# A nanobody against D-aminoacyl-tRNA deacylase

## The starting design and how it sits

The starting design is a 115-residue nanobody (VHH) that rests against a largely helical surface of its target, D-aminoacyl-tRNA deacylase. All structures and binding effects here are predicted by computation, not measured in a laboratory.

Target sequence: MRAVVQRVDGASVVVAGETVGEITGEGLCVLVGVTHDDTPEKAAQLARKLWSVRVLENEKSCSDVNAPLLVISQFTLYGDARKGRRPTWNAAAPGPVAEPLVDEVVARLRELGAHVETGRFGADMRVSLTNHGPFTVLIDV

Starting design: QLQLVESGGGLVQAGGSMRLSCAASRNIEKFLMGWHRQAPGKQRELVAKILWVSTKYADSVKGRFTISRDNTKNTVYLQMNSLKVEDTAVYYCAAIELNSVEKYWGQGTQVTVSS

Predicted complex (target, then binder):
């Protein structure tokens, strides 16, 4: 299970002209990819790392300041673009497995006390964010 | 390879409650478990699903139905409260194995809600 984590000053997801998820102020925008051998245990492990990673202002975590997370499924995080001009997606888990595992990450974050906003799994999502640099972090579990 | 057996269906008055059970033939820890229903003349629809902590419900049943699982008993439950006539259907237990994506179905149990 893989995440691209960006520190943001606001982020939102639009599907078909409607905002389906939004966070304001300092928080994290998290893209989550699922691979074939992922488990609910790996989802729990990722949730704990997302909640505790100290990338916010003054080396704070979301858990330190109750910062919100926008969590979005992104199967293309398992894209392989190292050879040729067209990426391959063979390492990405299929939707019937990927969706419930992303939902498990979200549920575990909420169980920890997080404010979590989400996108719409499998939709044509337009994600807007202000990356509050320099923090973009890759987490593999 | 996985057998699912539903029980607990029957006749109930509108506004009543009922609990369905789904017994699995082996451990369900690595399965996405769920309930679907099919009303007469309609397509089968998702009612609820559960992984470990995460649950999802159809909009028509939110706040009235609760899915739960007991991995020690290899059993999944559907608690149905505030039943309506439109909840009348055959209810099917379903499972998806996370590793193989293989899907398994029970034979169904009839739920009839009378006014």
């Amino acid at each position: 299970m893989r995440a691209v984590v960006q520190r943001v000053d606001g982020a939102s997801v639009v599907v078909a002209g409607e905002t389906v998820g939004e966070i304001t102020g300092e928080g994290l925008c998290v893209l989550v990819g699922v691979t074939h051998d992922d488990t609910p245990e790996k989802a729990a492990q990722l949730a704990r790392k997302l909640w505790s990673v100290r990338v916010l202002e003054n080396e704070k975590s979301c858990s330190d300041v109750n910062a919100p997370l926008l969590v979005i499924s992104q199967f293309t995080l398992y894209g392989d673009a190292r050879k040729g001009r067209r990426p391959t997606w063979n390492a990405a888990a299929p939707g019937p497995v990927a969706e419930p595992l992303v939902d498990e990450v979200v549920a575990r974050l909420r169980e920890l006390g997080a404010h979590v906003e989400t996108g719409r799994f499998g939709a044509d999502m337009r994600v807007s964010l202000t990356n509050h640099g320099p923090f973009t972090v890759l987490i593999d579990v | 390879q996985l057998q699912l057996v539903e029980s607990g269906g029957g006749l109930v008055q509108a506004g009543g409650s009922m609990r369905l059970s789904c017994a699995a033939s082996r451990n369900i820890e690595k399965f996405l478990m769920g309930w679907h229903r099919q009303a007469p003349g309609k397509q089968r629809e998702l009612v609820a699903k559960i992984l470990w902590v995460s649950t999802k419900y159809a909009d028509s049943v939110k706040g009235r139905f609760t899915i739960s699982r007991d991995n020690t008993k290899n059993t999944v439950y559907l608690q149905m409260n505030s039943l309506k006539v439109e909840d009348t259907a055959v209810y099917y237990c379903a499972a998806i194995e996370l590793n193989s994506v293989e899907k398994y179905w029970g034979q169904g149990t009839q739920v009839t809600v009378s006014s």

Numbering is sequential along each chain and follows no antibody scheme. In the binder's CDR2, Leu51, Trp52, Val53 and Ser54 gather around target Glu104, while Lys49 and Lys56 form salt bridges with target Glu99. Leu32 in CDR1 meets target Pro100, and Leu98 and Val101 in CDR3 meet target Pro40 and Val97, respectively.

Each round makes one substitution in the template, the best design so far, and is judged against it.

## CDR2 and the helix around target Glu104

Round 1 makes L51N, and the predicted hold on the target is much looser. Binder Leu51 nestles among target Pro40, Pro100, Leu101 and Glu104, whereas the Asn51 variant cannot be placed reliably. A polar amide is probably a poor match for this mostly hydrocarbon patch.

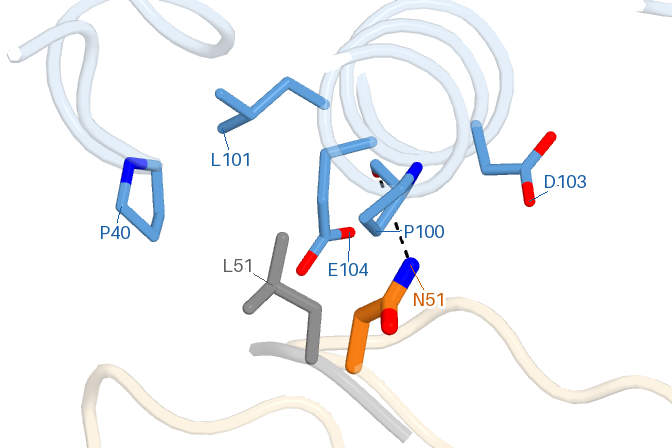
L51N beside target Pro40, Pro100, Leu101 and Glu104, with the old side chain gray, the new one orange and target residues blue. These views use one predicted model apiece and draw its polar contacts as dashes; the description keeps to bonds found in a majority of the models.

In round 2, the model says L51K greatly weakens the interface. Leucine's contacts give way to an uncertain pose. Despite the acidic target residues nearby, lysine likely pays too much to bring its charge into a nonpolar site.

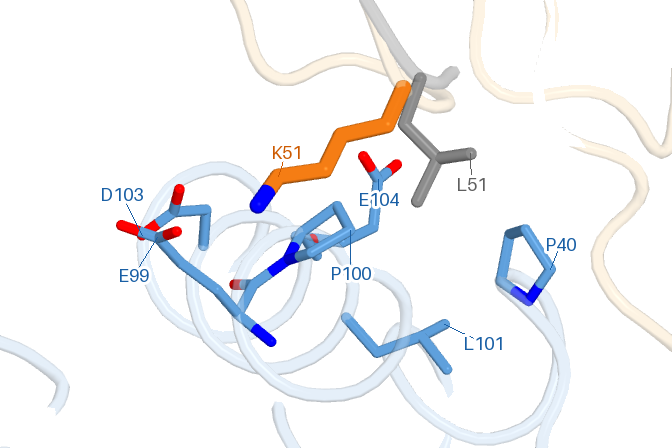
L51K overlaid on the template's pose, near target Pro40, Glu99, Pro100, Leu101 and Glu104.

V53T, in round 3, is predicted to weaken binding sharply. Binder Val53 lies against target Ala107 and Arg108, and its backbone hydrogen-bonds to target Glu104. Threonine yields no dependable pose. Because it is nearly the same shape, the cost plausibly comes from exchanging a methyl for a hydroxyl.

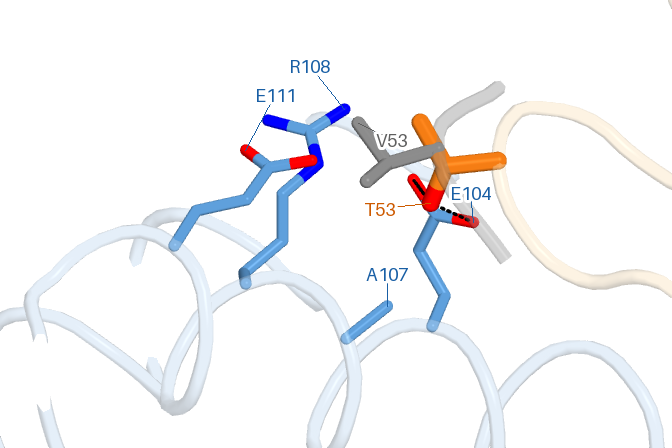
V53T with target Glu104, Ala107, Arg108 and Glu111.

Introduced in round 4, V53Y gives a lower predicted affinity. The model no longer settles on a placement, and the large phenol ring may not fit where valine meets target Ala107 and Arg108.

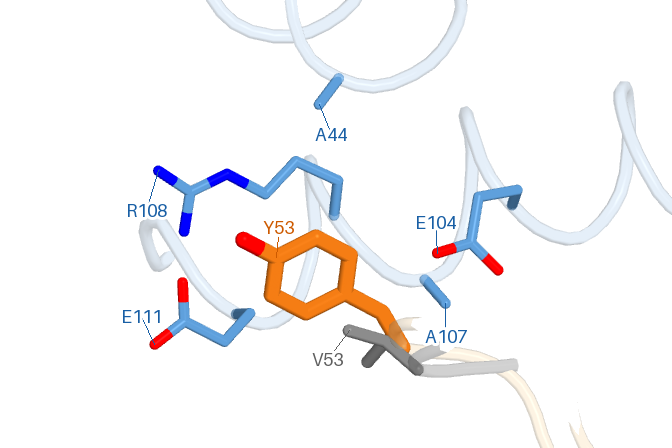
V53Y with target Ala44, Glu104, Ala107 and Arg108.

Predicted binding with S54A improves in round 5. Binder Ser54 touches target Asp103 and hydrogen-bonds to target Glu104 through both backbone and side chain. Alanine loses only the side-chain bond, which suggests that this bond does not repay the cost of stripping water from the hydroxyl. S54A joins the template.

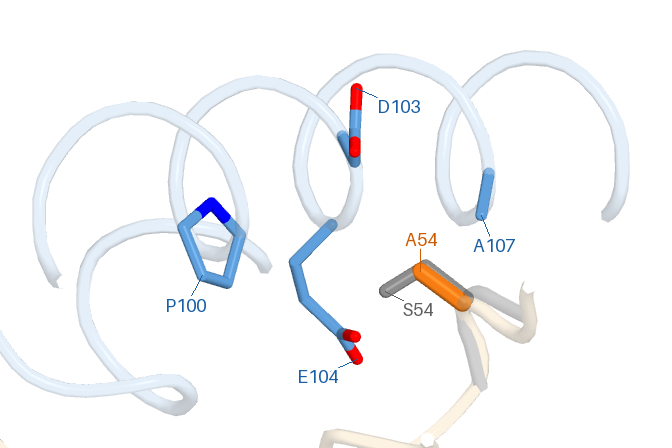
S54A with target Pro100, Asp103, Glu104 and Ala107.

Round 6 makes A54N, and the modelled grip is far looser. Alanine's contacts with target Asp103 and Glu104 are replaced by no clear arrangement. Taken with round 5, this suggests a position suited to a small, nonpolar side chain.

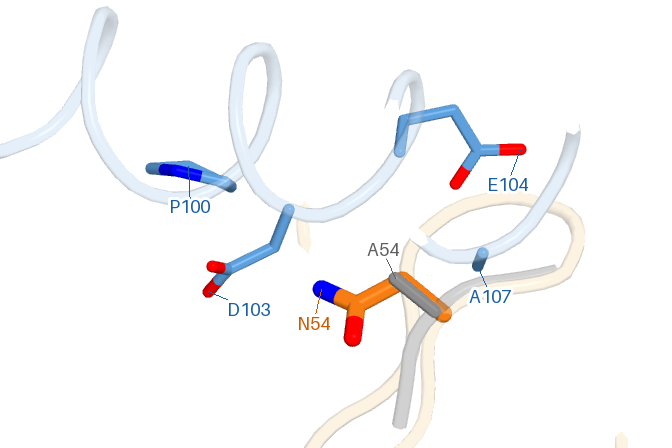
A54N with target Pro100, Asp103, Glu104 and Ala107.

In round 7, the model says L51I weakens the interface severely. Isoleucine touches the same four target residues as leucine. Elsewhere, binder Val53 gains packing against target Glu104, and binder Val101 loses the contact with target Pro96 that it has in the template. These shifts hardly explain so large a drop, though branching next to the backbone may strain the loop.

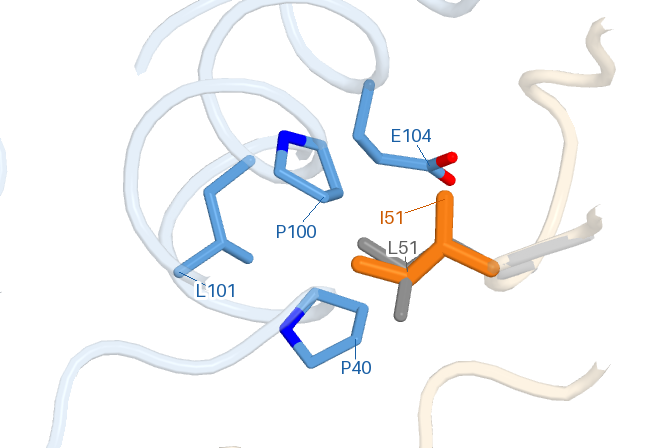
L51I with target Pro40, Pro100, Leu101 and Glu104.

## CDR1 and CDR2 along the same helix

L32W, in round 8, is expected to weaken binding greatly. Binder Leu32 rests on target Pro100, but with tryptophan the binder's position is unresolved. The indole is probably too bulky for the space.

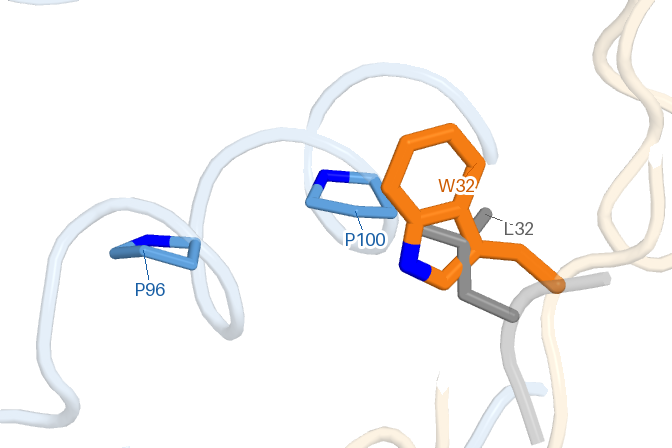
L32W with target Pro96 and Pro100.

Introduced into the Ala54 template in round 9, V53T gives a reduced computed affinity. This time a pose is available: binder Thr53 keeps valine's contacts and adds a side-chain hydrogen bond to target Glu104, while binder Val101 loses its packing on target Pro96. As at position 54, an extra bond to this glutamate does not make a better design.

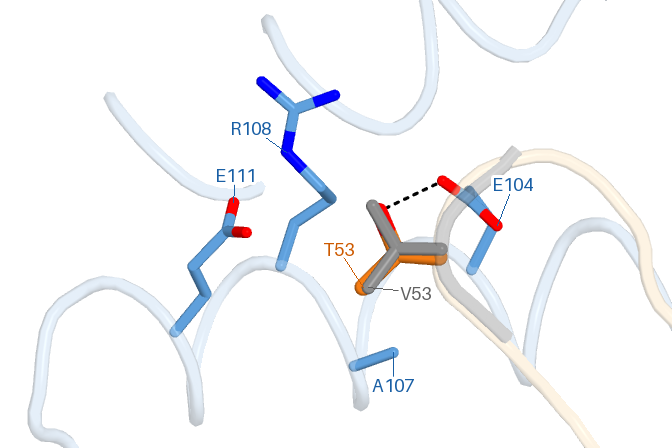
V53T on the Ala54 template, with target Glu104, Ala107 and Arg108.

## CDR3 and CDR2 around target His36, Pro40 and Val97

Predicted binding with N99E improves in round 10. Binder Asn99, in CDR3, only grazes target His36 and Asp37, and the new glutamate grazes just His36. Such slight contacts do not explain the gain. N99E is carried forward with S54A.

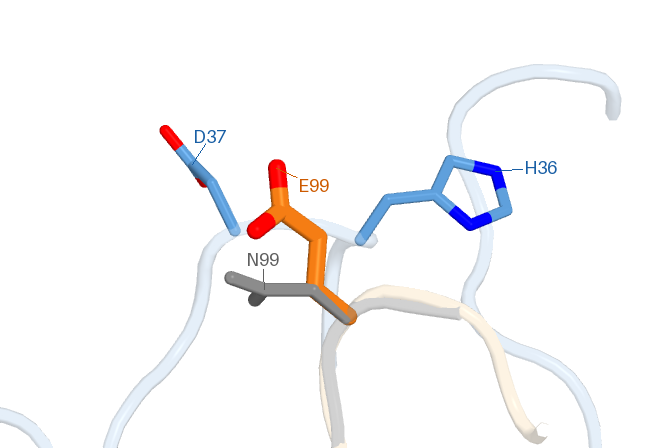
N99E with target His36 and Asp37.

Round 11 applies L51K to the updated template, and the computed hold is much looser. As in round 2, leucine's packing around target Pro40 and Leu101 gives way to no trustworthy pose, so the charge seems unwelcome in either background.

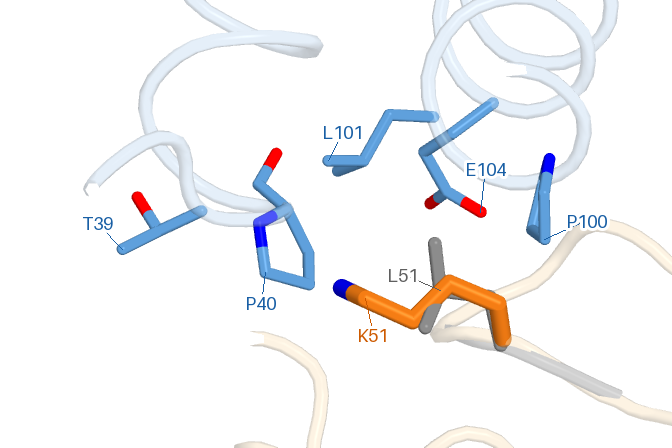
L51K overlaid on the template's pose, near target Pro40, Pro100, Leu101 and Glu104.

In round 12, the model says L98G leaves the interface far weaker. Binder Leu98 covers target Pro40, and the glycine variant cannot be positioned with confidence. Removing the side chain likely costs nonpolar contact and may also make CDR3 more flexible.

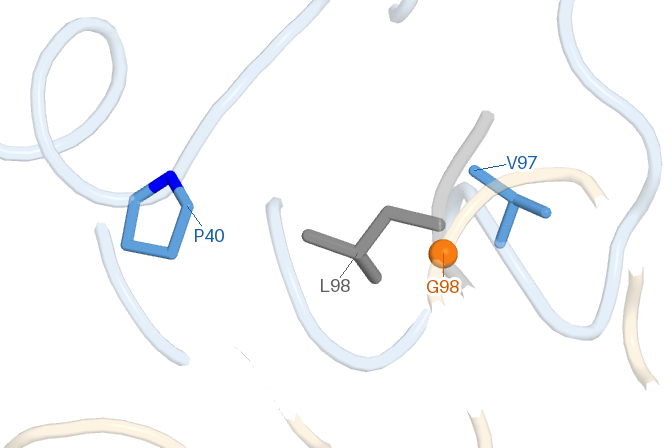
L98G with target Pro40 and Val97.

V101S, in round 13, weakens predicted binding. Binder Val101 sits against target Pro96 and Val97, whereas serine merely brushes Pro94 and Val97. Binder Lys49 regains a salt bridge to target Glu99 that the template lacks, but this apparently cannot offset the lost packing.

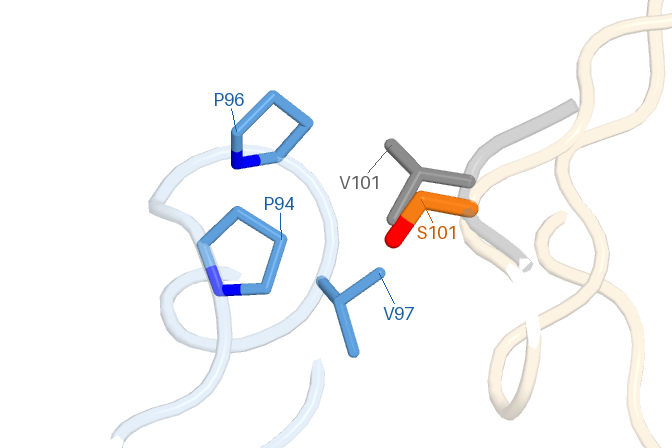
V101S with target Pro94, Pro96 and Val97.

Introduced in round 14, L51Y gives a modelled affinity that is badly compromised. No convincing pose emerges, and tyrosine is probably too large for leucine's place between target Pro40 and Pro100. With asparagine, lysine and isoleucine also costly, the site appears to select for both shape and nonpolar character.

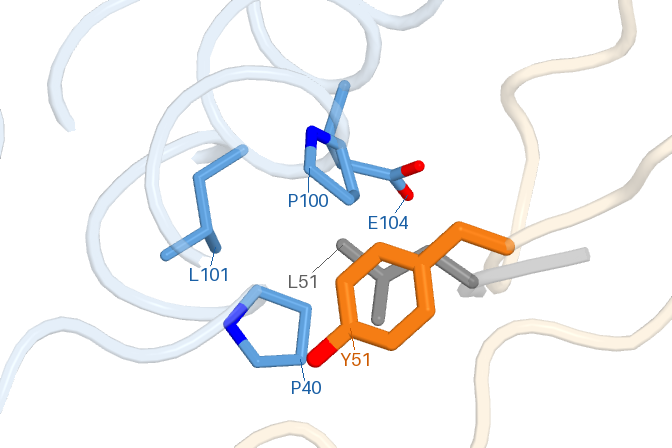
L51Y with target Pro40, Pro100, Leu101 and Glu104.

## The helical face from target Pro96 to Arg108

Predicted binding with V53S worsens greatly in round 15, and the pose becomes uncertain. Serine offers little of the hydrocarbon surface that valine lays on target Ala107 and Arg108. Together with threonine and tyrosine, it points to a need for a compact, nonpolar residue.

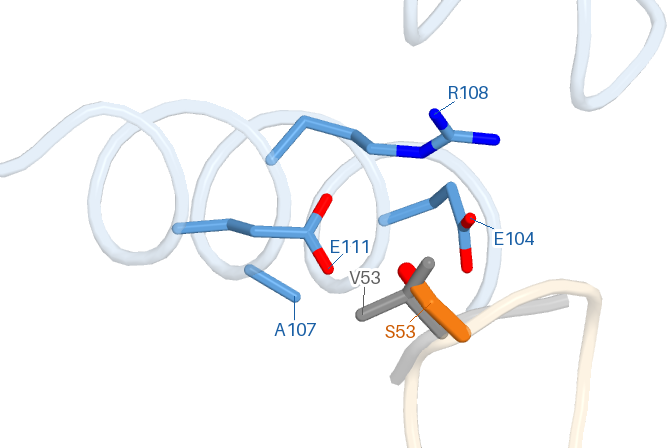
V53S overlaid on the template's pose, near target Glu104, Ala107 and Arg108.

Round 16 makes V101P, and the expected hold on the target is far looser. Binder Pro101 keeps the contact with target Val97 but loses target Pro96, as serine does. Proline's restricted backbone may also distort CDR3, which would account for its heavier penalty.

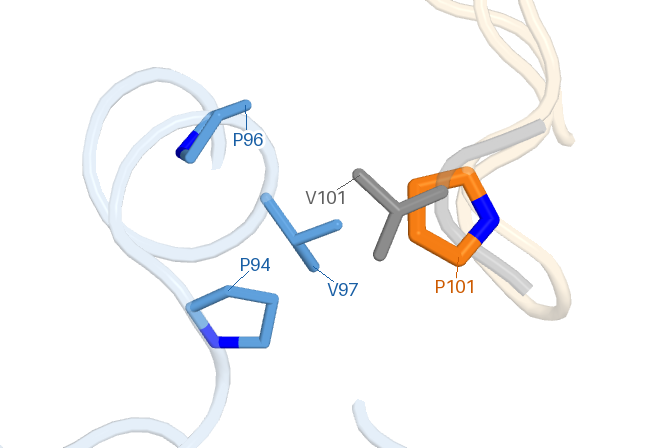
V101P with target Pro94, Pro96 and Val97.

In round 17, the model says L32F weakens the interface. Phenylalanine touches target Pro100 just as leucine does, so the contacts give no reason. Crowding is a plausible one, since the larger tryptophan costs more.

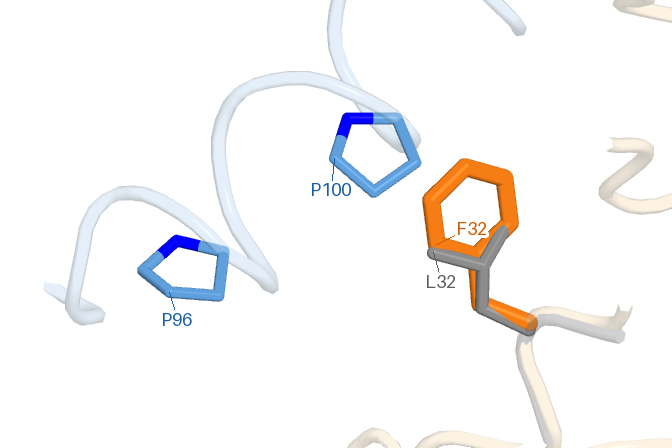
L32F with target Pro96 and Pro100.

## The whole interface

The best design carries S54A and N99E, and its predicted binding is far better than that of the starting design.

Final design: QLQLVESGGGLVQAGGSMRLSCAASRNIEKFLMGWHRQAPGKQRELVAKILWVATKYADSVKGRFTISRDNTKNTVYLQMNSLKVEDTAVYYCAAIELESVEKYWGQGTQVTVSS

Its interface is modelled with moderate confidence. Binder Ala54 lies against both Asp103 and Glu104 of the target, and binder Lys56 forms salt bridges with target Glu99 and Asp103.

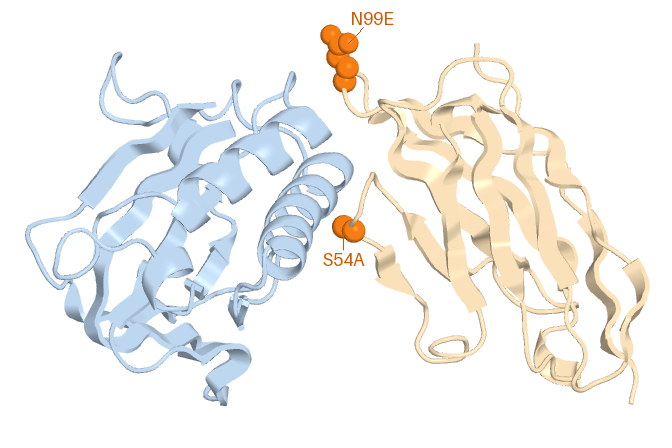
The final complex, with the target pale blue, the binder pale orange and the S54A and N99E side chains as orange spheres.

The predictions favor a binder that lays closely fitted aliphatic side chains on this target's helices. CDR2 carries the center, with leucine at 51 between target Pro40 and Pro100, valine at 53 against target Ala107 and Arg108, and alanine at 54. The backbone of binder residues 52 to 54 hydrogen-bonds to target Glu104. Binder Trp52, which lies on target Pro40 and Glu41, and binder Lys56 also contribute contacts, although neither is varied.

Around that center, the favored binder residues are leucine at 32 on target Pro100, leucine at 98 on target Pro40, and valine at 101 on target Pro96 and Val97. Glutamate is preferred to asparagine at binder position 99, for reasons the contacts leave open.

The predictions argue against aromatic rings at binder positions 32, 51 and 53, polar side chains at 51, 53, 54 and 101, glycine at 98 and proline at 101. Even isoleucine is a poor substitute for binder Leu51, and at 53 and 54 a snug nonpolar side chain is favored over a hydroxyl that bonds to target Glu104.